The target is the molybdopterin synthase sulfur carrier subunit from Cyanophyceae.

Target sequence: MPEPISITVKLFAIYQEAYGQPEVQWQFSEGATVGAVRDRALAEHPKLEAWRDRTRLGLNLQFVADDTPLKDGDEVVLIPPVSGG

Starting antibody Fv, numbered sequentially along each chain: VH: EVQLQESGPSLVKPSQTLSLTCSVTGDSISRNAWSWIRKFPGNKLEYMGYIDYDGDTYYHPSLKSRISITRDTSKNQHYLQLSSVTTEDTATYYCANYNLDYWGEGTLVTVSA VL: DIVLTQSPATLSVTPGDSVSLSCRASQSISEFLHWYQQKSHESPRLLIKYEVERASGIPSRFSGSGSGTDFTLSINSVETEDFGMYFCQQSASLPYTFGGGTKLEIK

All structures here are computed, so every effect on binding is a prediction and not a measurement.

The first variant combines heavy-chain Y98N with light-chain E31D, and predicted affinity decreases relative to the starting design, our initial incumbent. In CDR-H3, Y98 packs against target E44 and P46, whereas asparagine offers only a hydrogen bond to the E44 backbone. In CDR-L1, E31 merely grazes target F28 and A36, while D31 forms a salt bridge with target R40. Hydrogen bonds disappear elsewhere, from heavy-chain Y53 to target H45, heavy-chain N99 to the target E44 backbone, and light-chain E51 to target S29. The new polar contacts apparently fail to cover the losses, though neither mutation can be blamed alone.

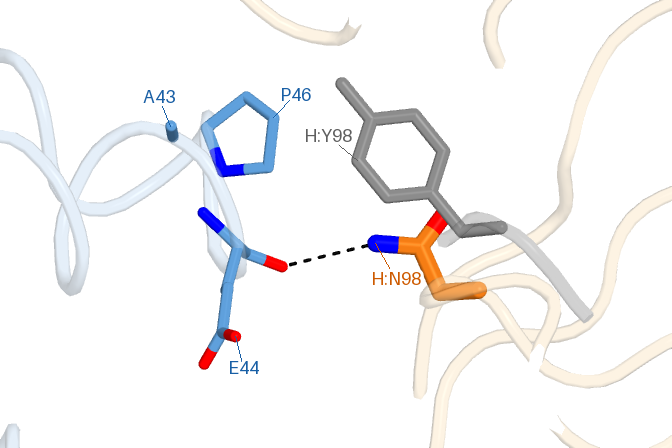
Heavy-chain Y98N near target A43, E44 and P46, with the old side chain gray, the new one orange and target residues blue. Here and below, any dashes link polar atoms that lie close in one sampled model; the text counts only contacts that most of the models share.

Heavy-chain Y98G makes a much poorer predicted binder. No reliable complex emerges, so new contacts cannot be read. Glycine removes the ring that rests on target E44 and P46 and makes the loop more flexible; either change could matter.

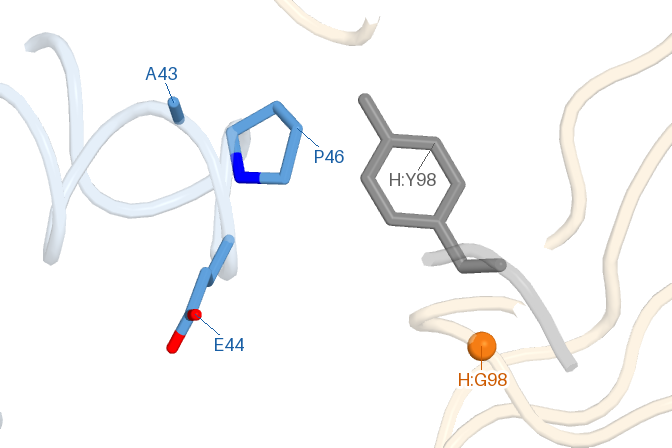
Heavy-chain Y98G beside target A43, E44 and P46.

With light-chain V52N, predicted affinity drops sharply. This CDR-L2 valine nestles against target P4, F28 and S29, and the variant has no dependable binding orientation. Asparagine is similar in size but polar, probably a poor partner for the proline and phenylalanine rings.

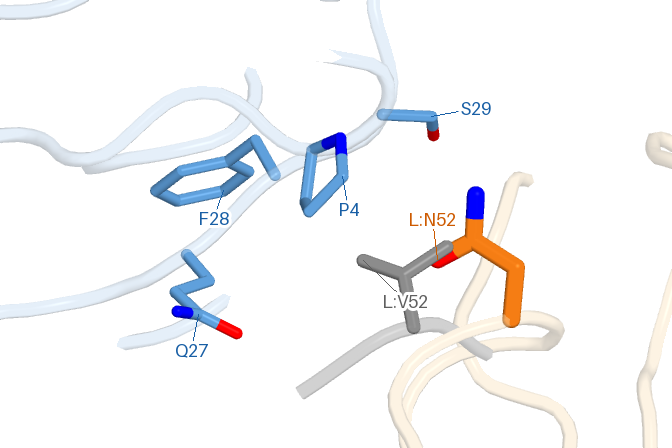
Light-chain V52N among target P4, Q27, F28 and S29.

Pairing heavy-chain N99D with light-chain Y50F also causes a large decrease in predicted affinity, and leaves the placement uncertain. In the incumbent, both residues touch target E44: N99 hydrogen-bonds to its backbone, while Y50 hydrogen-bonds to E44 and also packs against target R40. The pair adds a negative charge near that glutamate and removes the tyrosine hydroxyl, effects this variant cannot separate.

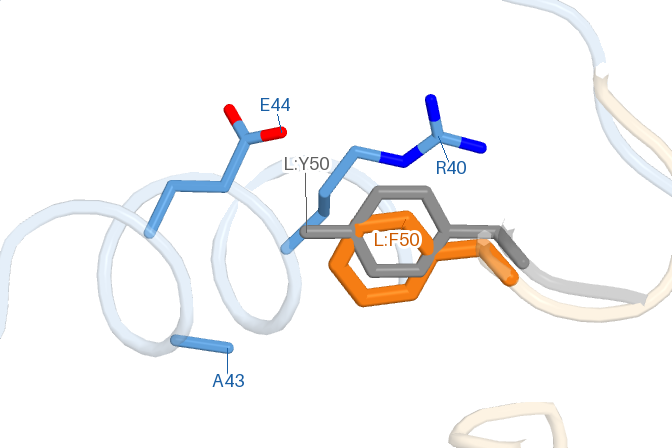
Light-chain Y50F with target R40, A43 and E44.

Light-chain Y50S is a far poorer predicted binder, with no trustworthy model of the complex. Serine keeps a hydroxyl, but is probably too short to reach target E44, and it has no ring to lay against the helix bearing R40 and E44.

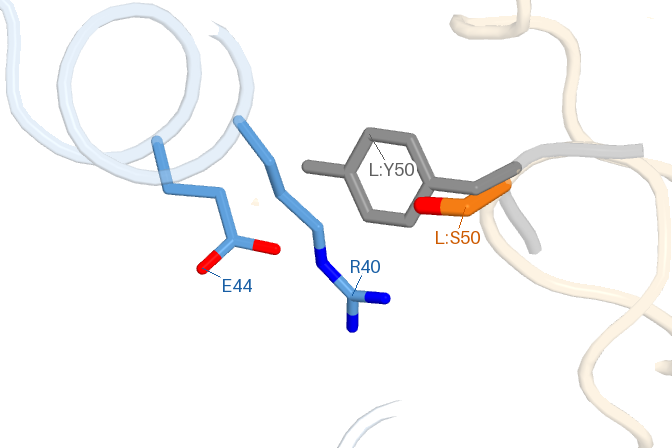
Light-chain Y50S facing target R40 and E44.

When heavy-chain D54G accompanies light-chain Y50S, predicted affinity falls far below the incumbent's. The docking is again unresolved. Glycine cannot make the salt bridge that D54, in CDR-H2, forms with target K47, but Y50S is so damaging alone that we learn little about D54.

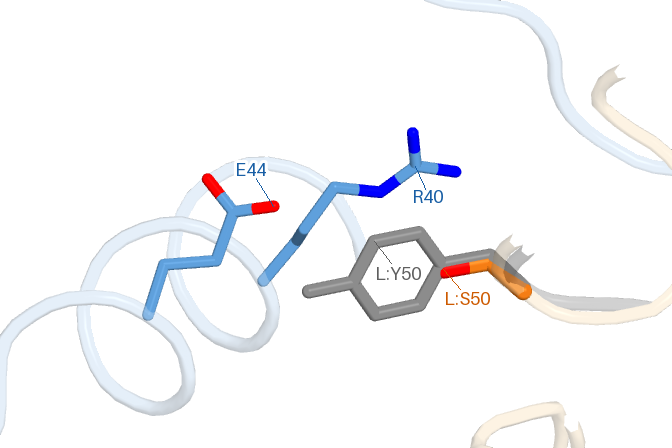
Light-chain Y50S near target R40 and E44, with the variant overlaid on the earlier design's pose.

Light-chain V52I decreases predicted affinity. Isoleucine still packs against target P4 and F28, and touches Q27 in place of S29. Since the hydrophobic character is preserved, the extra carbon may simply fit this spot less well.

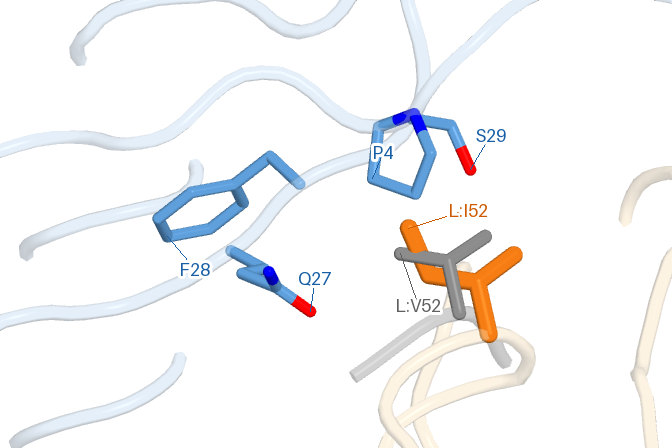
Light-chain V52I alongside target P4, Q27, F28 and S29.

Shortening the same residue with light-chain V52A gives a much poorer predicted binder that cannot be placed with confidence. Alanine probably leaves a gap against target P4 and F28. Taken with asparagine and isoleucine, this suggests a site sensitive to both size and polarity.

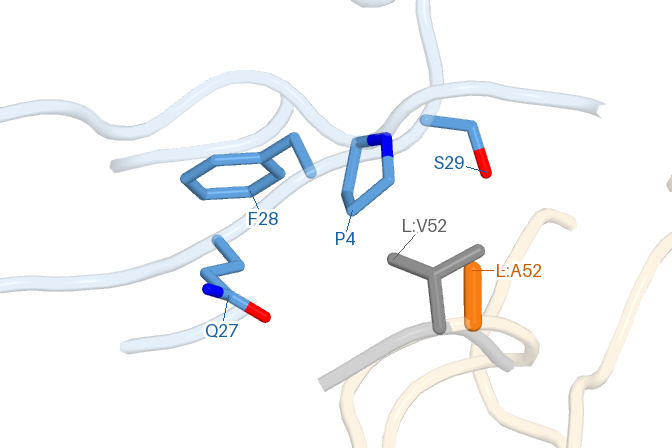
Light-chain V52A near target P4, Q27, F28 and S29.

For heavy-chain Y98I, predicted affinity decreases greatly, and no convincing complex forms in the model. Hydrophobic bulk alone seems insufficient: a branched side chain may not reproduce the flat face that tyrosine presents to target E44 and P46.

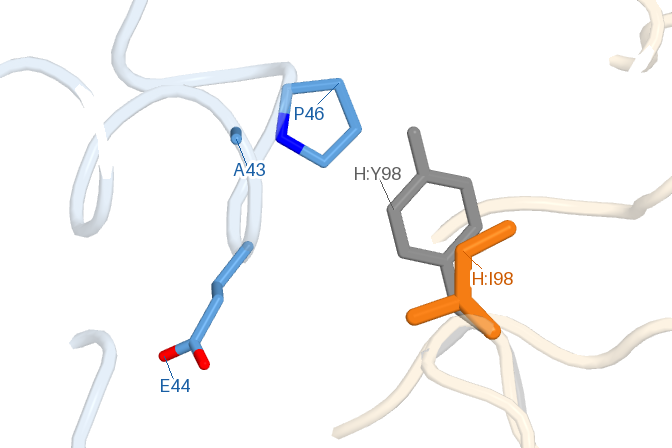
Heavy-chain Y98I by target A43, E44 and P46, with the variant superimposed on the earlier design's pose.

Heavy-chain Y98F together with light-chain V52A yields a far poorer predicted binder, its orientation uncertain. Phenylalanine retains the ring that meets target E44 and P46, but V52A already causes a large loss by itself. Whether heavy-chain position 98 needs its hydroxyl remains open.

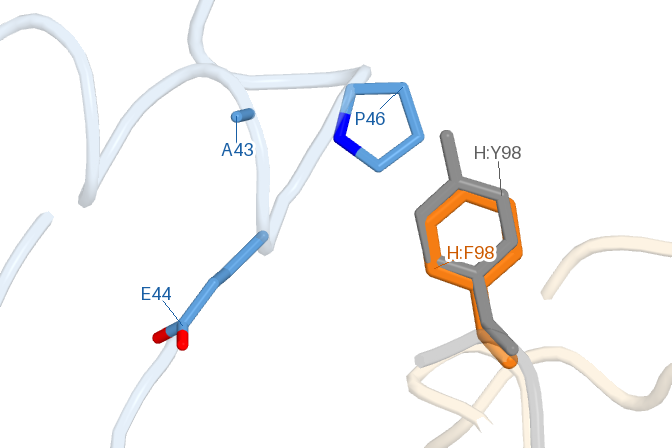
Heavy-chain Y98F near target A43, E44 and P46, with the variant placed on the earlier design's pose.

On its own, heavy-chain N99D lowers predicted affinity steeply. There is no reliable structure to inspect, but aspartate lacks the amide hydrogen-bond donor of asparagine and would bring negative charge up to target E44. This mutation could account for the earlier loss with light-chain Y50F, whose own effect stays unknown.

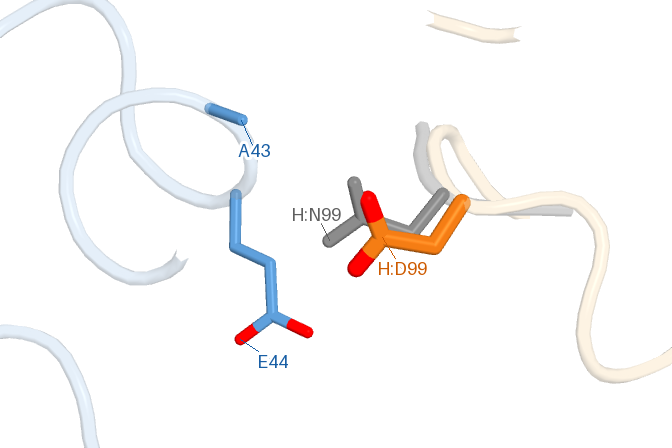
Heavy-chain N99D next to target A43 and E44.

Light-chain E31F increases predicted affinity greatly and becomes the new incumbent. Where glutamate only brushes target F28 and A36, phenylalanine packs against both and against R40. The likely benefit is coverage of a nonpolar patch, since even arginine has a hydrocarbon stem on which a ring can rest. The gain comes despite the loss of the hydrogen bond from light-chain E51 to target S29, and despite light-chain framework residue K49 now lying near the similarly charged target R40.

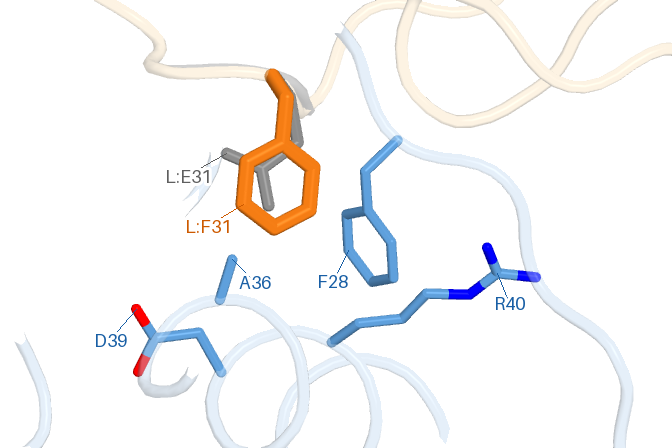
Light-chain E31F with target F28, A36, D39 and R40.

From this incumbent, light-chain F31G produces a much poorer predicted binder. Glycine makes no consistent contact with the target, giving up the packing on F28, A36 and R40. Light-chain E51 regains its hydrogen bond to target S29, which appears to be little compensation for the ring.

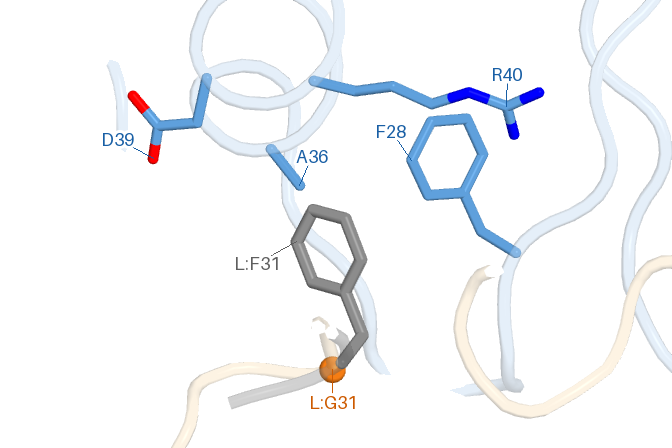
Light-chain F31G beside target F28, A36, D39 and R40.

Predicted affinity increases with heavy-chain N32R/A33E, and both mutations are carried forward alongside light-chain F31. Neither original CDR-H1 residue engages the target steadily. Afterward, R32 just brushes target A18, and E33 still has no persistent contact. These contacts do not explain the gain, and neither mutation can be credited separately.

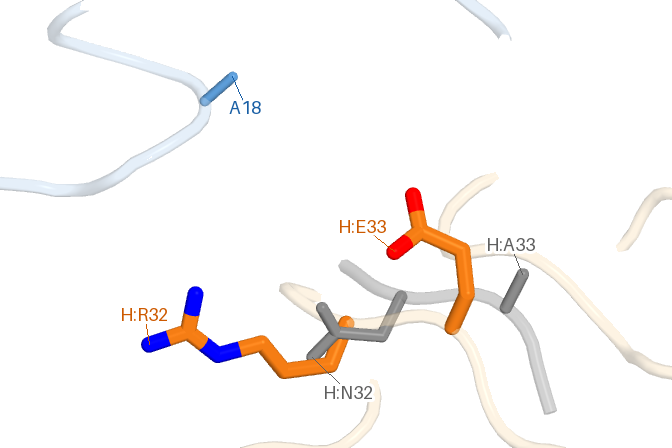
Heavy-chain N32R/A33E with target A18.

Adding light-chain S30R gives a better predicted binder, which takes over as incumbent. Serine at this CDR-L1 position has no lasting contact with the target, while arginine packs against target D39 and forms a salt bridge with it. Its length and positive charge plausibly let it use an acidic partner beyond serine's reach.

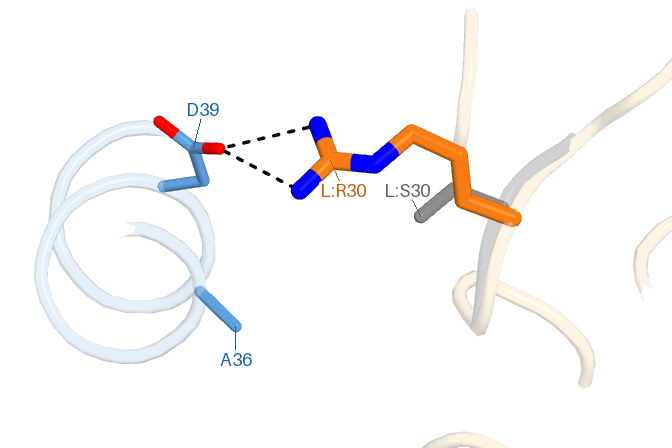
Light-chain S30R near target A36 and D39.

Reverting with light-chain F31E decreases predicted affinity, so the incumbent keeps phenylalanine. Glutamate only skims target A36, abandoning the packing on F28 and R40, and light-chain V52 loses a contact it has by now acquired with target Q27. Light-chain K49 no longer crowds target R40, but any relief seems outweighed by the lost packing.

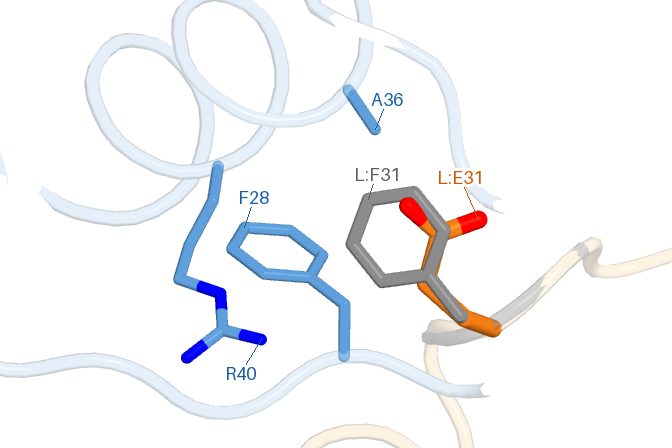
Light-chain F31E alongside target F28, A36 and R40.

The best design overall carries heavy-chain N32R/A33E and light-chain S30R/E31F. It is a much better predicted binder than the starting Fv, and its interface is modeled with confidence.

Final sequence: VH: EVQLQESGPSLVKPSQTLSLTCSVTGDSISRREWSWIRKFPGNKLEYMGYIDYDGDTYYHPSLKSRISITRDTSKNQHYLQLSSVTTEDTATYYCANYNLDYWGEGTLVTVSA VL: DIVLTQSPATLSVTPGDSVSLSCRASQSIRFFLHWYQQKSHESPRLLIKYEVERASGIPSRFSGSGSGTDFTLSINSVETEDFGMYFCQQSASLPYTFGGGTKLEIK

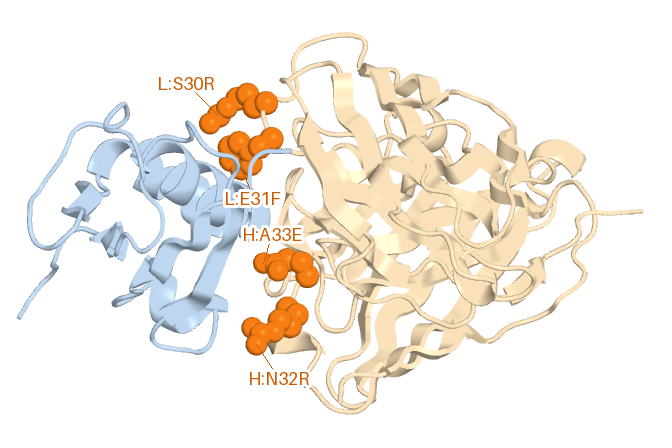
The whole final complex, with the target pale blue, the binder pale orange and side chains that differ from the start as orange spheres.

Against this target, the predictions favor well-fitted nonpolar packing with complementary charges around it. The patch formed by target F28, A36 and R40 prefers phenylalanine at light-chain 31 to glutamate or glycine, and neighboring target D39 suits arginine at light-chain 30. Target P4 and F28 favor the compact valine at light-chain 52 over smaller, larger or polar replacements. Around target E44, the predictions favor keeping tyrosine at light-chain 50 and heavy-chain 98 for packing, and neutral asparagine at heavy-chain 99 for the backbone hydrogen bond. Heavy-chain R32/E33 is favored as a pair, for unclear reasons.

Other contacts support the final model without having been tested individually. Heavy-chain D52, D54 and D56 form salt bridges with target K47, against which heavy-chain Y53 also packs. Light-chain F32 rests on target D39 and A43, and light-chain E53 pairs with target R40 and hydrogen-bonds to the target Q27 backbone.

The predictions disfavor replacing the rings at heavy-chain 98 and light-chain 31 and 50 with small or non-aromatic side chains, departing from valine at light-chain 52, and placing an acid at heavy-chain 99 beside target E44.